A lone phenylalanine, set on a loop, was the only aromatic residue at this site on the IrrE N-terminal-like domain-containing protein from Monoglobus pectinilyticus. Around it lay strands bearing aliphatic and basic side chains, further loops and a stretch of helix.

Target sequence: MTAEDIYLKTKKLIRSSGSSDPFEIAKYLGIMVRTSSDFSKLCGIYTIILRKRVIILNNNLSREKKRIVLAHELGHDMLHRDLAENRTLQEFMLYDMTARPEYEANMFAADLLISDDEILELVNIYNYDVNQTANALDTDSNLVGIKIESMNHRGYKFKSDIQFKNNFL

Starting design, an 87-residue minibinder: MTEKWRLLFRRLYRIRARIDRSDDEEERRRLIRELRRVLEELSEENPDDPDMKKLLELAEVDDDEDFVEVVDVIIEVIEEYLEEEEQ

Co-folded model of the target and the binder:
Amino acid sequence: MTAEDIYLKTKKLIRSSGSSDPFEIAKYLGIMVRTSSDFSKLCGIYTIILRKRVIILNNNLSREKKRIVLAHELGHDMLHRDLAENRTLQEFMLYDMTARPEYEANMFAADLLISDDEILELVNIYNYDVNQTANALDTDSNLVGIKIESMNHRGYKFKSDIQFKNNFL
Amino acid sequence: MTEKWRLLFRRLYRIRARIDRSDDEEERRRLIRELRRVLEELSEENPDDPDMKKLLELAEVDDDEDFVEVVDVIIEVIEEYLEEEEQ
């Protein structure tokens, strides 16, 4: 799947659901979202069982990290439903970039949660770096770095400090 | 669902409730082991069924507290599934 394909799927989902809030999108899609207070190692789980799509989030994560994990799991719902039909997808860390499905779901999350226009304004007009951009958006700098890489794969020419172990796009 | 499967689910539900009532760490650990066992037995009723394979995968969650919380969600999913079958 190309970076453009992932981007277009996020825009279509925002348009059809009427929201860029991943909790509202999950409700729109009919996905069961639950939290667990006892997750010590997992960030989240995505599974399809008895025809129900289920996401379980680690409640100990900050609100913004929960939003990021949920957006990542929505990426699995939109991009990797065939994988989830055969196995549960468990997330032990944020921003795993070592396998194609995780890489794609992280790109989906970045495109869902951060608009191209927000990056264009902060980086091109205000000349912010990744950390300054993340502070301005009240989000994680790793997510901003992934968003910039998504935009660069779609023809933009931003400088990026983040190196990914694999480039699947 | 078979009658045996429904009996195993009721047993799963009862063990989960007993864990909430347990103040003894050793009893809690024993109950969690039994909970894992019952979930495995549920998966064995139709081992080639993708849903049963996922139950087995979920039973293999290493951390006991993570596992107990996953079981709560599994119970909710099964209850919703059974309610839909009645409608």
């Amino acid at each position: 799947m190309t970076a453009e394909d992932i981007y277009l799927k996020t825009k279509k989902l925002i348009r059809s659901s009427g929201s860029s809030d991943p909790f509202e999108i999950a409700k729109y899609l009919g996905i069961m979202v639950r939290t667990s207070s006892d997750f010590s190692k997992l960030c989240g789980i995505y599974t399809i069982i008895l025809r129900k799509r289920v996401i379980i989030l680690n409640n100990n994560l900050s609100r913004e990290k929960k939003r990021i994990v949920l957006a990542h799991e929505l990426g699995h719902d939109m991009l990797h439903r065939d994988l989830a039909e055969n196995r549960t997808l468990q997330e032990f860390m944020l921003y795993d970039m070592t396998a194609r499905p995780e890489y794609e779901a992280n790109m989906f999350a970045a495109d869902l949660l951060i608009s191209d226009d927000e990056i264009l304004e902060l980086v091109n007009i205000y000349n912010y770096d990744v950390n300054q951009t993340a502070n301005a958006l009240d989000t994680d700098s790793n997510l901003v770095g992934i968003k910039i890489e998504s935009m660069n794969h779609r023809g933009y020419k931003f400088k990026s400090d983040i190196q990914f172990k694999n480039n699947f796009l | 669902m078979t009658e045996k499967w429904r009996l195993l689910f009721r047993r799963l539900y009862r063990i989960r409730a007993r864990i909430d009532r347990s103040d003894d760490e050793e009893e809690r650990r024993r109950l969690i082991r039994e909970l894992r066992r019952v979930l495995e037995e549920l998966s064995e009723e139709n081992p080639d069924d993708p849903d049963m394979k996922k139950l087995l995968e979920l039973a293999e969650v290493d951390d006991d507290e993570d596992f107990v919380e996953v079981v709560d969600v599994i119970i909710e999913v099964i209850e919703e599934y059974l309610e839909e079958e009645e409608q």

The binder met the target mainly through its third and fourth helices. Each variant made one substitution in the current lead, initially the starting design, and was compared with it. All structures and outcomes came from computational prediction rather than measurement, so real binding may differ.

## Variant 1: E76Y

With E76Y, predicted binding deteriorated relative to the starting design. The binder's Glu76, on helix 4, had rested against the target's Met32 and formed a salt bridge with its Arg34. Tyrosine cannot supply that negative charge, which may explain the decline, but the variant could not be placed reliably enough to read new contacts.

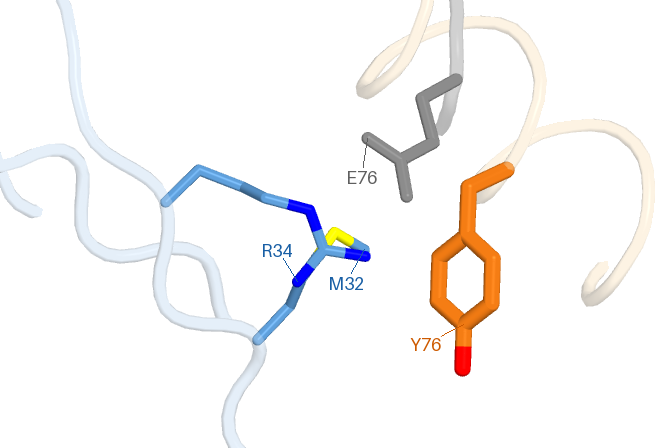
E76Y near the target's Met32 and Arg34, with the old side chain in gray, the new one in orange and target residues in blue. The close-ups each come from a single predicted structure, whose polar contacts are dashed; some don't hold up in repeat predictions, and the text doesn't count them.

## Variant 2: K54Y

The K54Y variant's predicted affinity sank far below that of the starting design. On binder helix 3, Lys54 had hydrogen-bonded to the target backbone at Ile48, Ala84 and Glu85, while also lying against Ile49, Asn86 and Arg87. A lysine ammonium group can serve several carbonyl oxygens at once, which a tyrosine probably could not imitate. No dependable binding arrangement emerged.

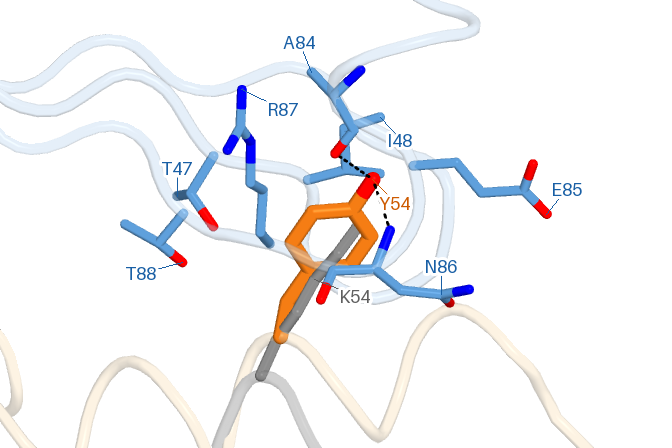
K54Y with target residues including Ile48, Ala84, Glu85 and Arg87.

## Variant 3: E69F

It seemed from the prediction that E69F bound more strongly than the starting design. Glu69, on binder helix 4, had touched the target's Ser36 and Asp38, bringing like charges together. Phenylalanine removed that pairing and spread across the target's Thr35, Ser36, Phe39 and Ile56, so both charge relief and nonpolar packing may have helped. Elsewhere, binder Val77 gained contact with target Ile49, and binder Val70 left target Phe39. This variant became the current lead.

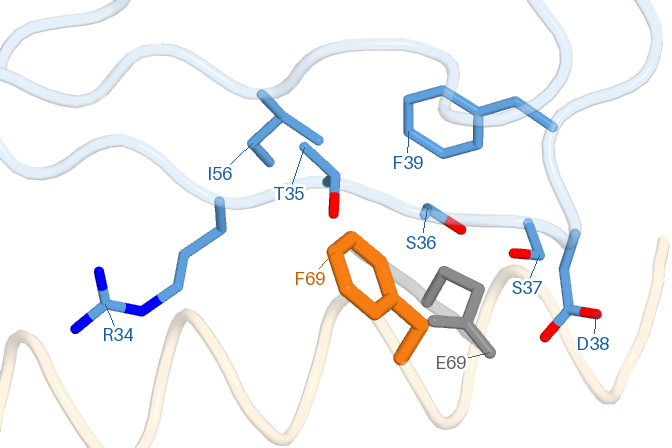
E69F among the target's Thr35, Ser36, Asp38, Phe39 and Ile56.

## Variant 4: E80K

For E80K, predicted binding remained essentially unchanged from the current lead. The binder's Glu80, on helix 4, had formed a salt bridge with the target's Lys52. Lysine instead lay against target Met32, with its charge near target Arg34. Either the bridge contributed little or the new packing made up for it. The lead kept Glu80.

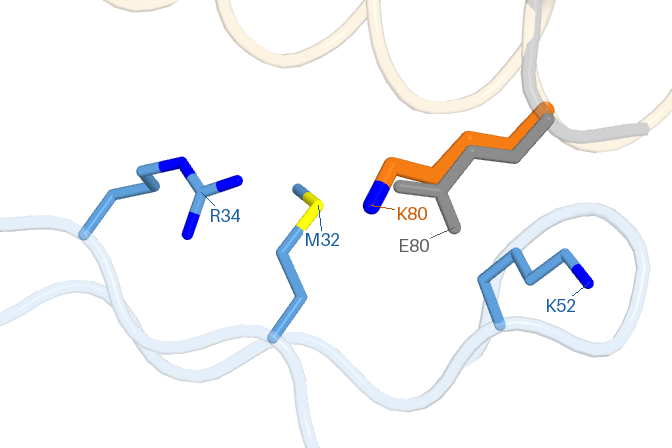
E80K with the target's Met32, Arg34 and Lys52.

## Variant 5: F69Q

The F69Q variant's computed affinity fell below that of the current lead. Glutamine hydrogen-bonded to the target's Ser36 and still touched Phe39, but lacked the ring's contacts with Thr35 and Ile56. Binder Val70 returned to target Phe39. Since glutamine is also uncharged, the result suggested that phenylalanine offered more than the removal of an acid.

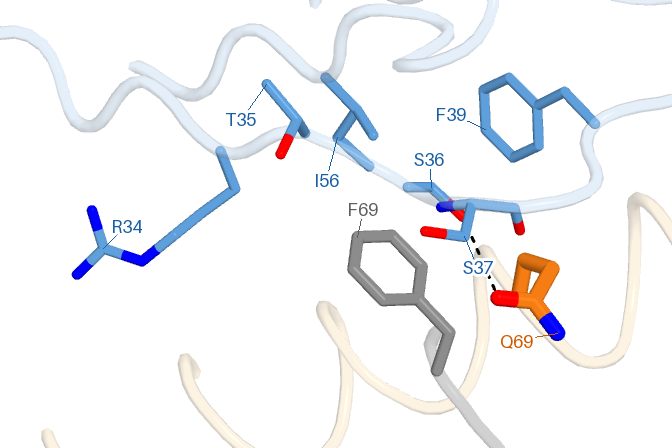
F69Q beside the target's Thr35, Ser36, Phe39 and Ile56.

## Variant 6: F69L

F69L appeared in the model to bind far less strongly than the current lead. Leucine retained only the target's Ser36, giving up Thr35, Phe39 and Ile56. Hydrophobicity alone was evidently not enough at this binder position, and a shorter, branched side chain probably could not span the surface that the flat ring covered.

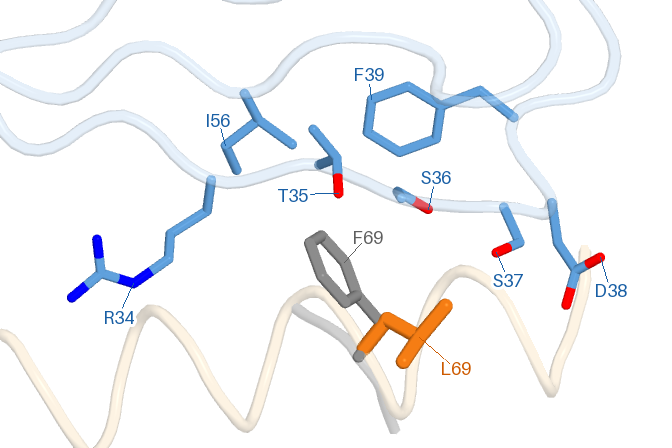
F69L facing the target's Thr35, Ser36, Phe39 and Ile56.

## Variant 7: E84N

Under E84N, predicted binding held steady relative to the current lead. Glu84, near the end of binder helix 4, only grazed the target's Arg51 in the lead, and asparagine found no lasting partner. Binder Glu80 gained packing against target Lys52, while binder Phe69 lost touch with target Phe39. Position 84 looked peripheral, and the substitution was not kept.

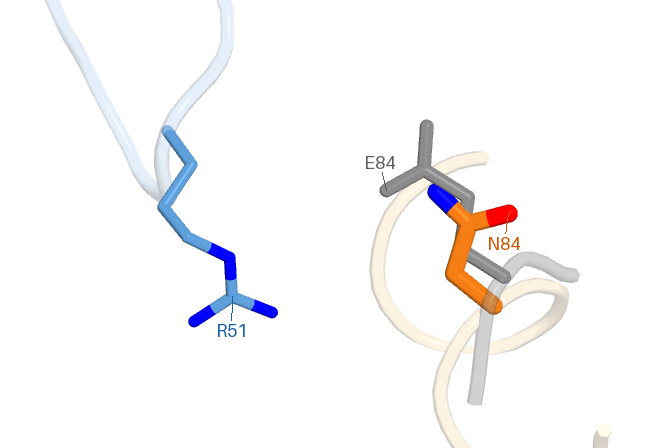
E84N near the target's Arg51.

## Variant 8: E76K

The E76K variant's expected affinity dropped far below that of the current lead. Lysine preserved the binder's contact with the target's Met32 but could not form the salt bridge to Arg34. Together with the tyrosine result, this pointed to the negative charge of Glu76 as the feature that mattered.

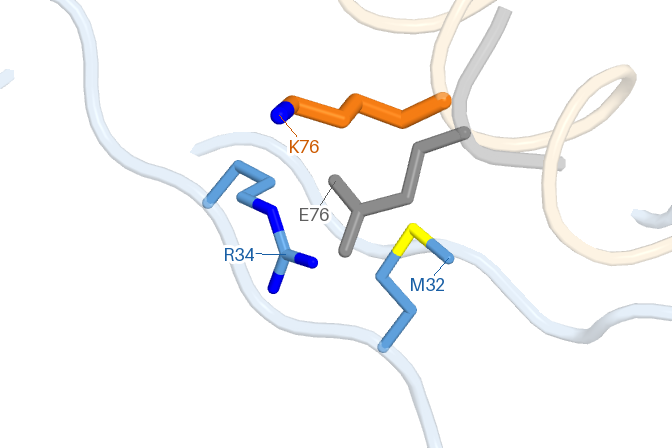
E76K with the target's Met32 and Arg34.

## Variant 9: D51L

The prediction suggested that D51L bound less strongly than the current lead. Asp51, on binder helix 3, had nestled against the target's Ile49 and Leu50 and hydrogen-bonded to the Leu50 backbone. Leucine kept the packing, and binder Trp5 also reached Leu50, but the hydrogen bond disappeared. Despite its nonpolar neighbours, this position seemed to need a polar group.

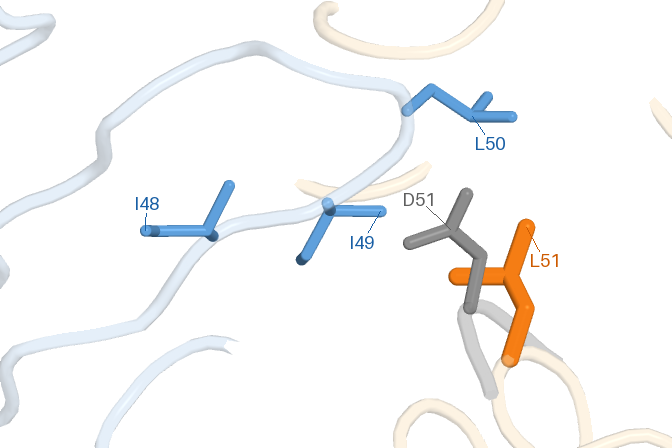
D51L against the target's Ile48, Ile49 and Leu50.

## Variant 10: F69Y

With F69Y, computed binding weakened relative to the current lead. The binder's tyrosine lay along the target's Arg34, Thr35 and Ser36 and no longer reached Phe39 or Ile56. The added hydroxyl may have steered the ring away from that nonpolar patch. Of the residues tried here, only phenylalanine contacted Ile56.

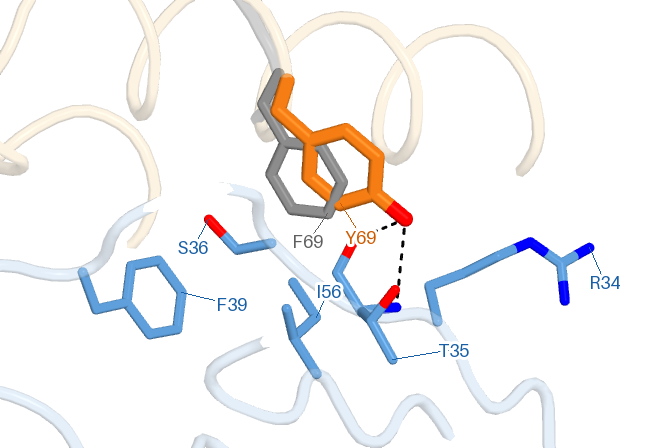
F69Y among the target's Arg34, Thr35, Ser36, Phe39 and Ile56.

## Variant 11: K54Y

The K54Y variant's predicted affinity, this time with Phe69 present, lay far below that of the current lead. Binder Lys54 had still been bonding to the target backbone at Ile48, Ala84 and Glu85 and leaning on Arg87. Tyrosine again left the placement uncertain, suggesting that better packing on helix 4 could not compensate for losing this anchor.

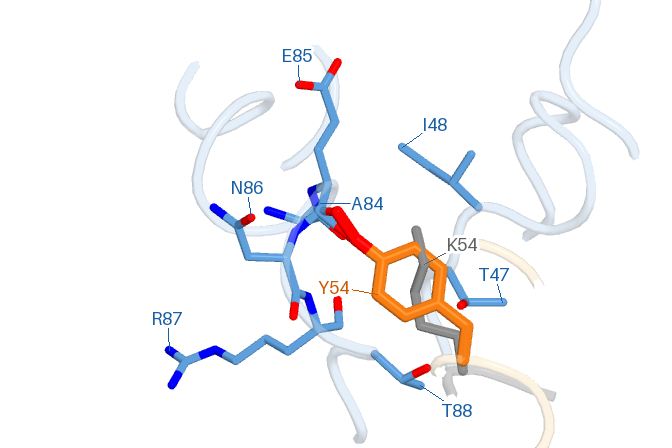
K54Y with the target's Ile48, Ala84, Glu85, Asn86 and Arg87.

## Variant 12: E80R

E80R seemed, by prediction, to bind less strongly than the current lead. Arginine exchanged the salt bridge with the target's Lys52 for simple packing and placed positive charge near target Arg34, while binder Leu58 picked up target Ile49. Lysine had been tolerated with the same lost bridge and the same charged neighbour, so charge alone did not explain the decline. Arginine's lack of contact with target Met32 may have contributed.

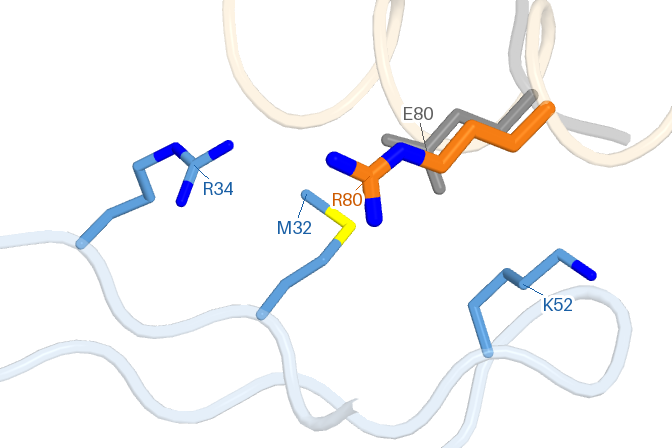
E80R with the target's Met32, Arg34 and Lys52.

## Variant 13: D66E

For D66E, predicted binding improved greatly over the current lead. Asp66, early in binder helix 4, had packed against the target's Asp38 and Phe39 and hydrogen-bonded to the Phe39 backbone. Glutamate kept the packing but bonded to the backbone of Ser40 instead, and binder Phe69 gained contact with target Arg34. The extra methylene may have eased the fit against this loop, although such modest shifts did not fully explain so large a gain. This variant, carrying both E69F and D66E, became the current lead.

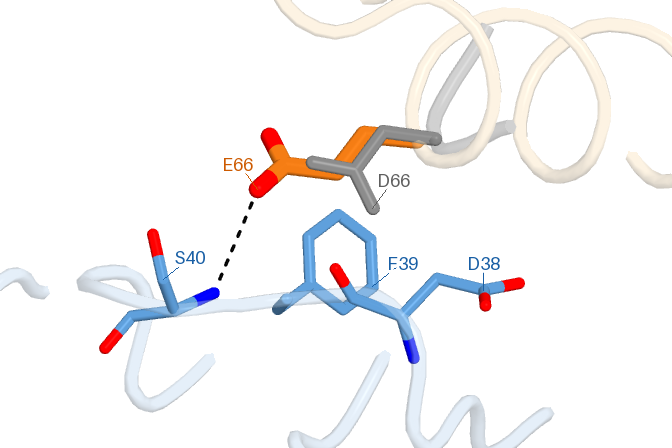
D66E beside the target's Asp38, Phe39 and Ser40.

## Variant 14: S22T

The S22T variant's modelled affinity stayed level with that of the current lead. Position 22 lay in a binder loop away from the interface, where neither serine nor threonine made lasting contact with the target. Binder Glu80 gained packing against target Lys52, with no apparent benefit, and the lead kept Ser22.

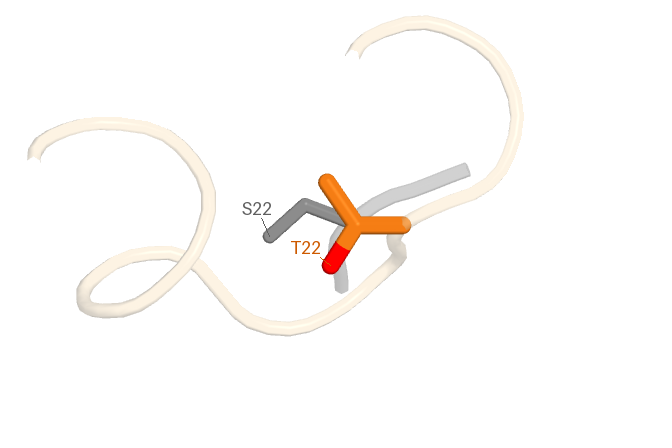
S22T, with no target residue near enough to be drawn.

## Variant 15: V77I

In the model, V77I appeared to bind about as strongly as the current lead. Val77, on binder helix 4, already sat among the target's Met32, Ile49, Leu50 and Lys52. Isoleucine kept these neighbours and added Val54, and binder Glu84 formed a salt bridge with target Lys52. The patch seemed to have room for the larger side chain without rewarding it, and valine was retained.

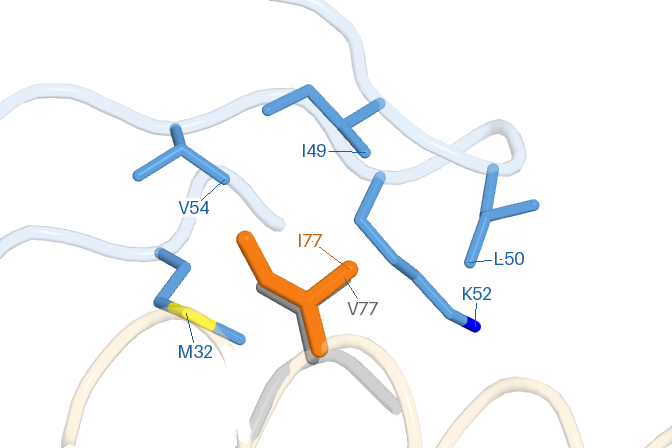
V77I among the target's Met32, Ile49, Leu50, Lys52 and Val54.

## Variant 16: V70L

With V70L, expected binding was much the same as in the current lead. Val70, on binder helix 4, had no persistent target contact in the lead, and leucine only brushed the target's Phe39 and Ile56. Binder Glu66 lost its hydrogen bond to the target's Ser40 backbone, which cautioned against crediting that bond alone for the earlier gain. The substitution was not carried forward.

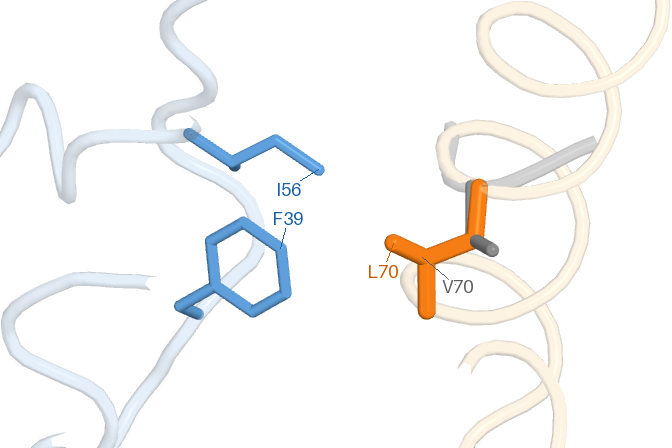
V70L near the target's Phe39 and Ile56.

## Variant 17: E57L

The E57L variant's predicted affinity fell far below that of the current lead. Glu57, on binder helix 3, had lain against the target's Arg87 and hydrogen-bonded to the Thr88 backbone. Leucine kept only the Arg87 contact. Binder Met52 gained target Leu50, but binder Lys54, Leu58 and Phe69 lost their contacts with target Arg87, Ile45 and Arg34, respectively. Removing the backbone bond may therefore have unsettled the wider interface.

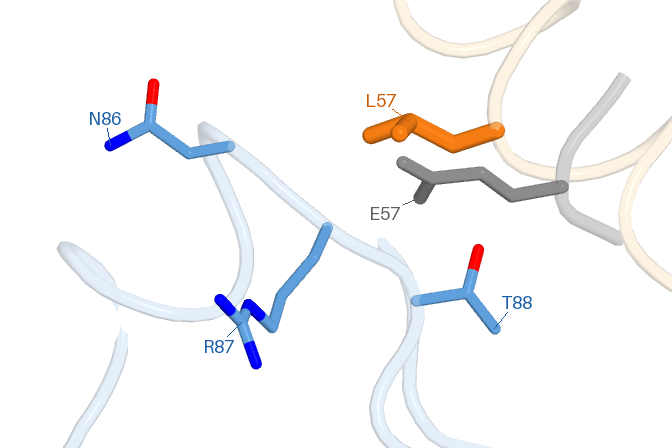
E57L beside the target's Asn86, Arg87 and Thr88.

## Final design and target preferences

The best design overall combined E69F and D66E. It was predicted to bind far better than the starting design, with a confidently modelled interface.

Final sequence: MTEKWRLLFRRLYRIRARIDRSDDEEERRRLIRELRRVLEELSEENPDDPDMKKLLELAEVDDDEEFVFVVDVIIEVIEEYLEEEEQ

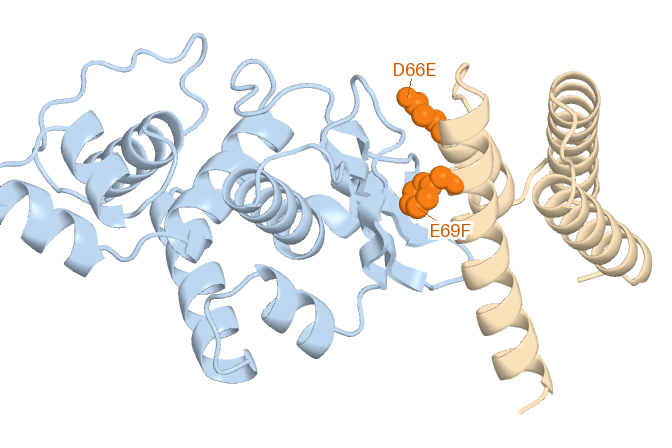
The final complex, with the target in pale blue, the binder in pale orange and the side chains that differ from the start as orange spheres.

On binder helix 3, the predictions favored polar side chains that could engage the target's backbone: Asp51 at Leu50, Lys54 at Ile48, Ala84 and Glu85, and Glu57 at Thr88. On binder helix 4, they favored glutamate over aspartate at 66 against the target's Asp38 to Ser40 loop, phenylalanine at 69 across target Phe39 and Ile56, and an acid at 76 opposite target Arg34. Valine and isoleucine served equally at 77 in the patch around target Met32 and Leu50. Binder Val73 and Tyr81 added packing but were never varied, and positions 22, 70 and 84 were indifferent to the substitutions tried.

The predictions argued against trading the backbone-binding residues of helix 3 for leucine or tyrosine, giving up the charge at 76, or placing arginine at 80. At 69, they disfavored every alternative tried, whether acidic, polar, aliphatic or a ring with an added hydroxyl.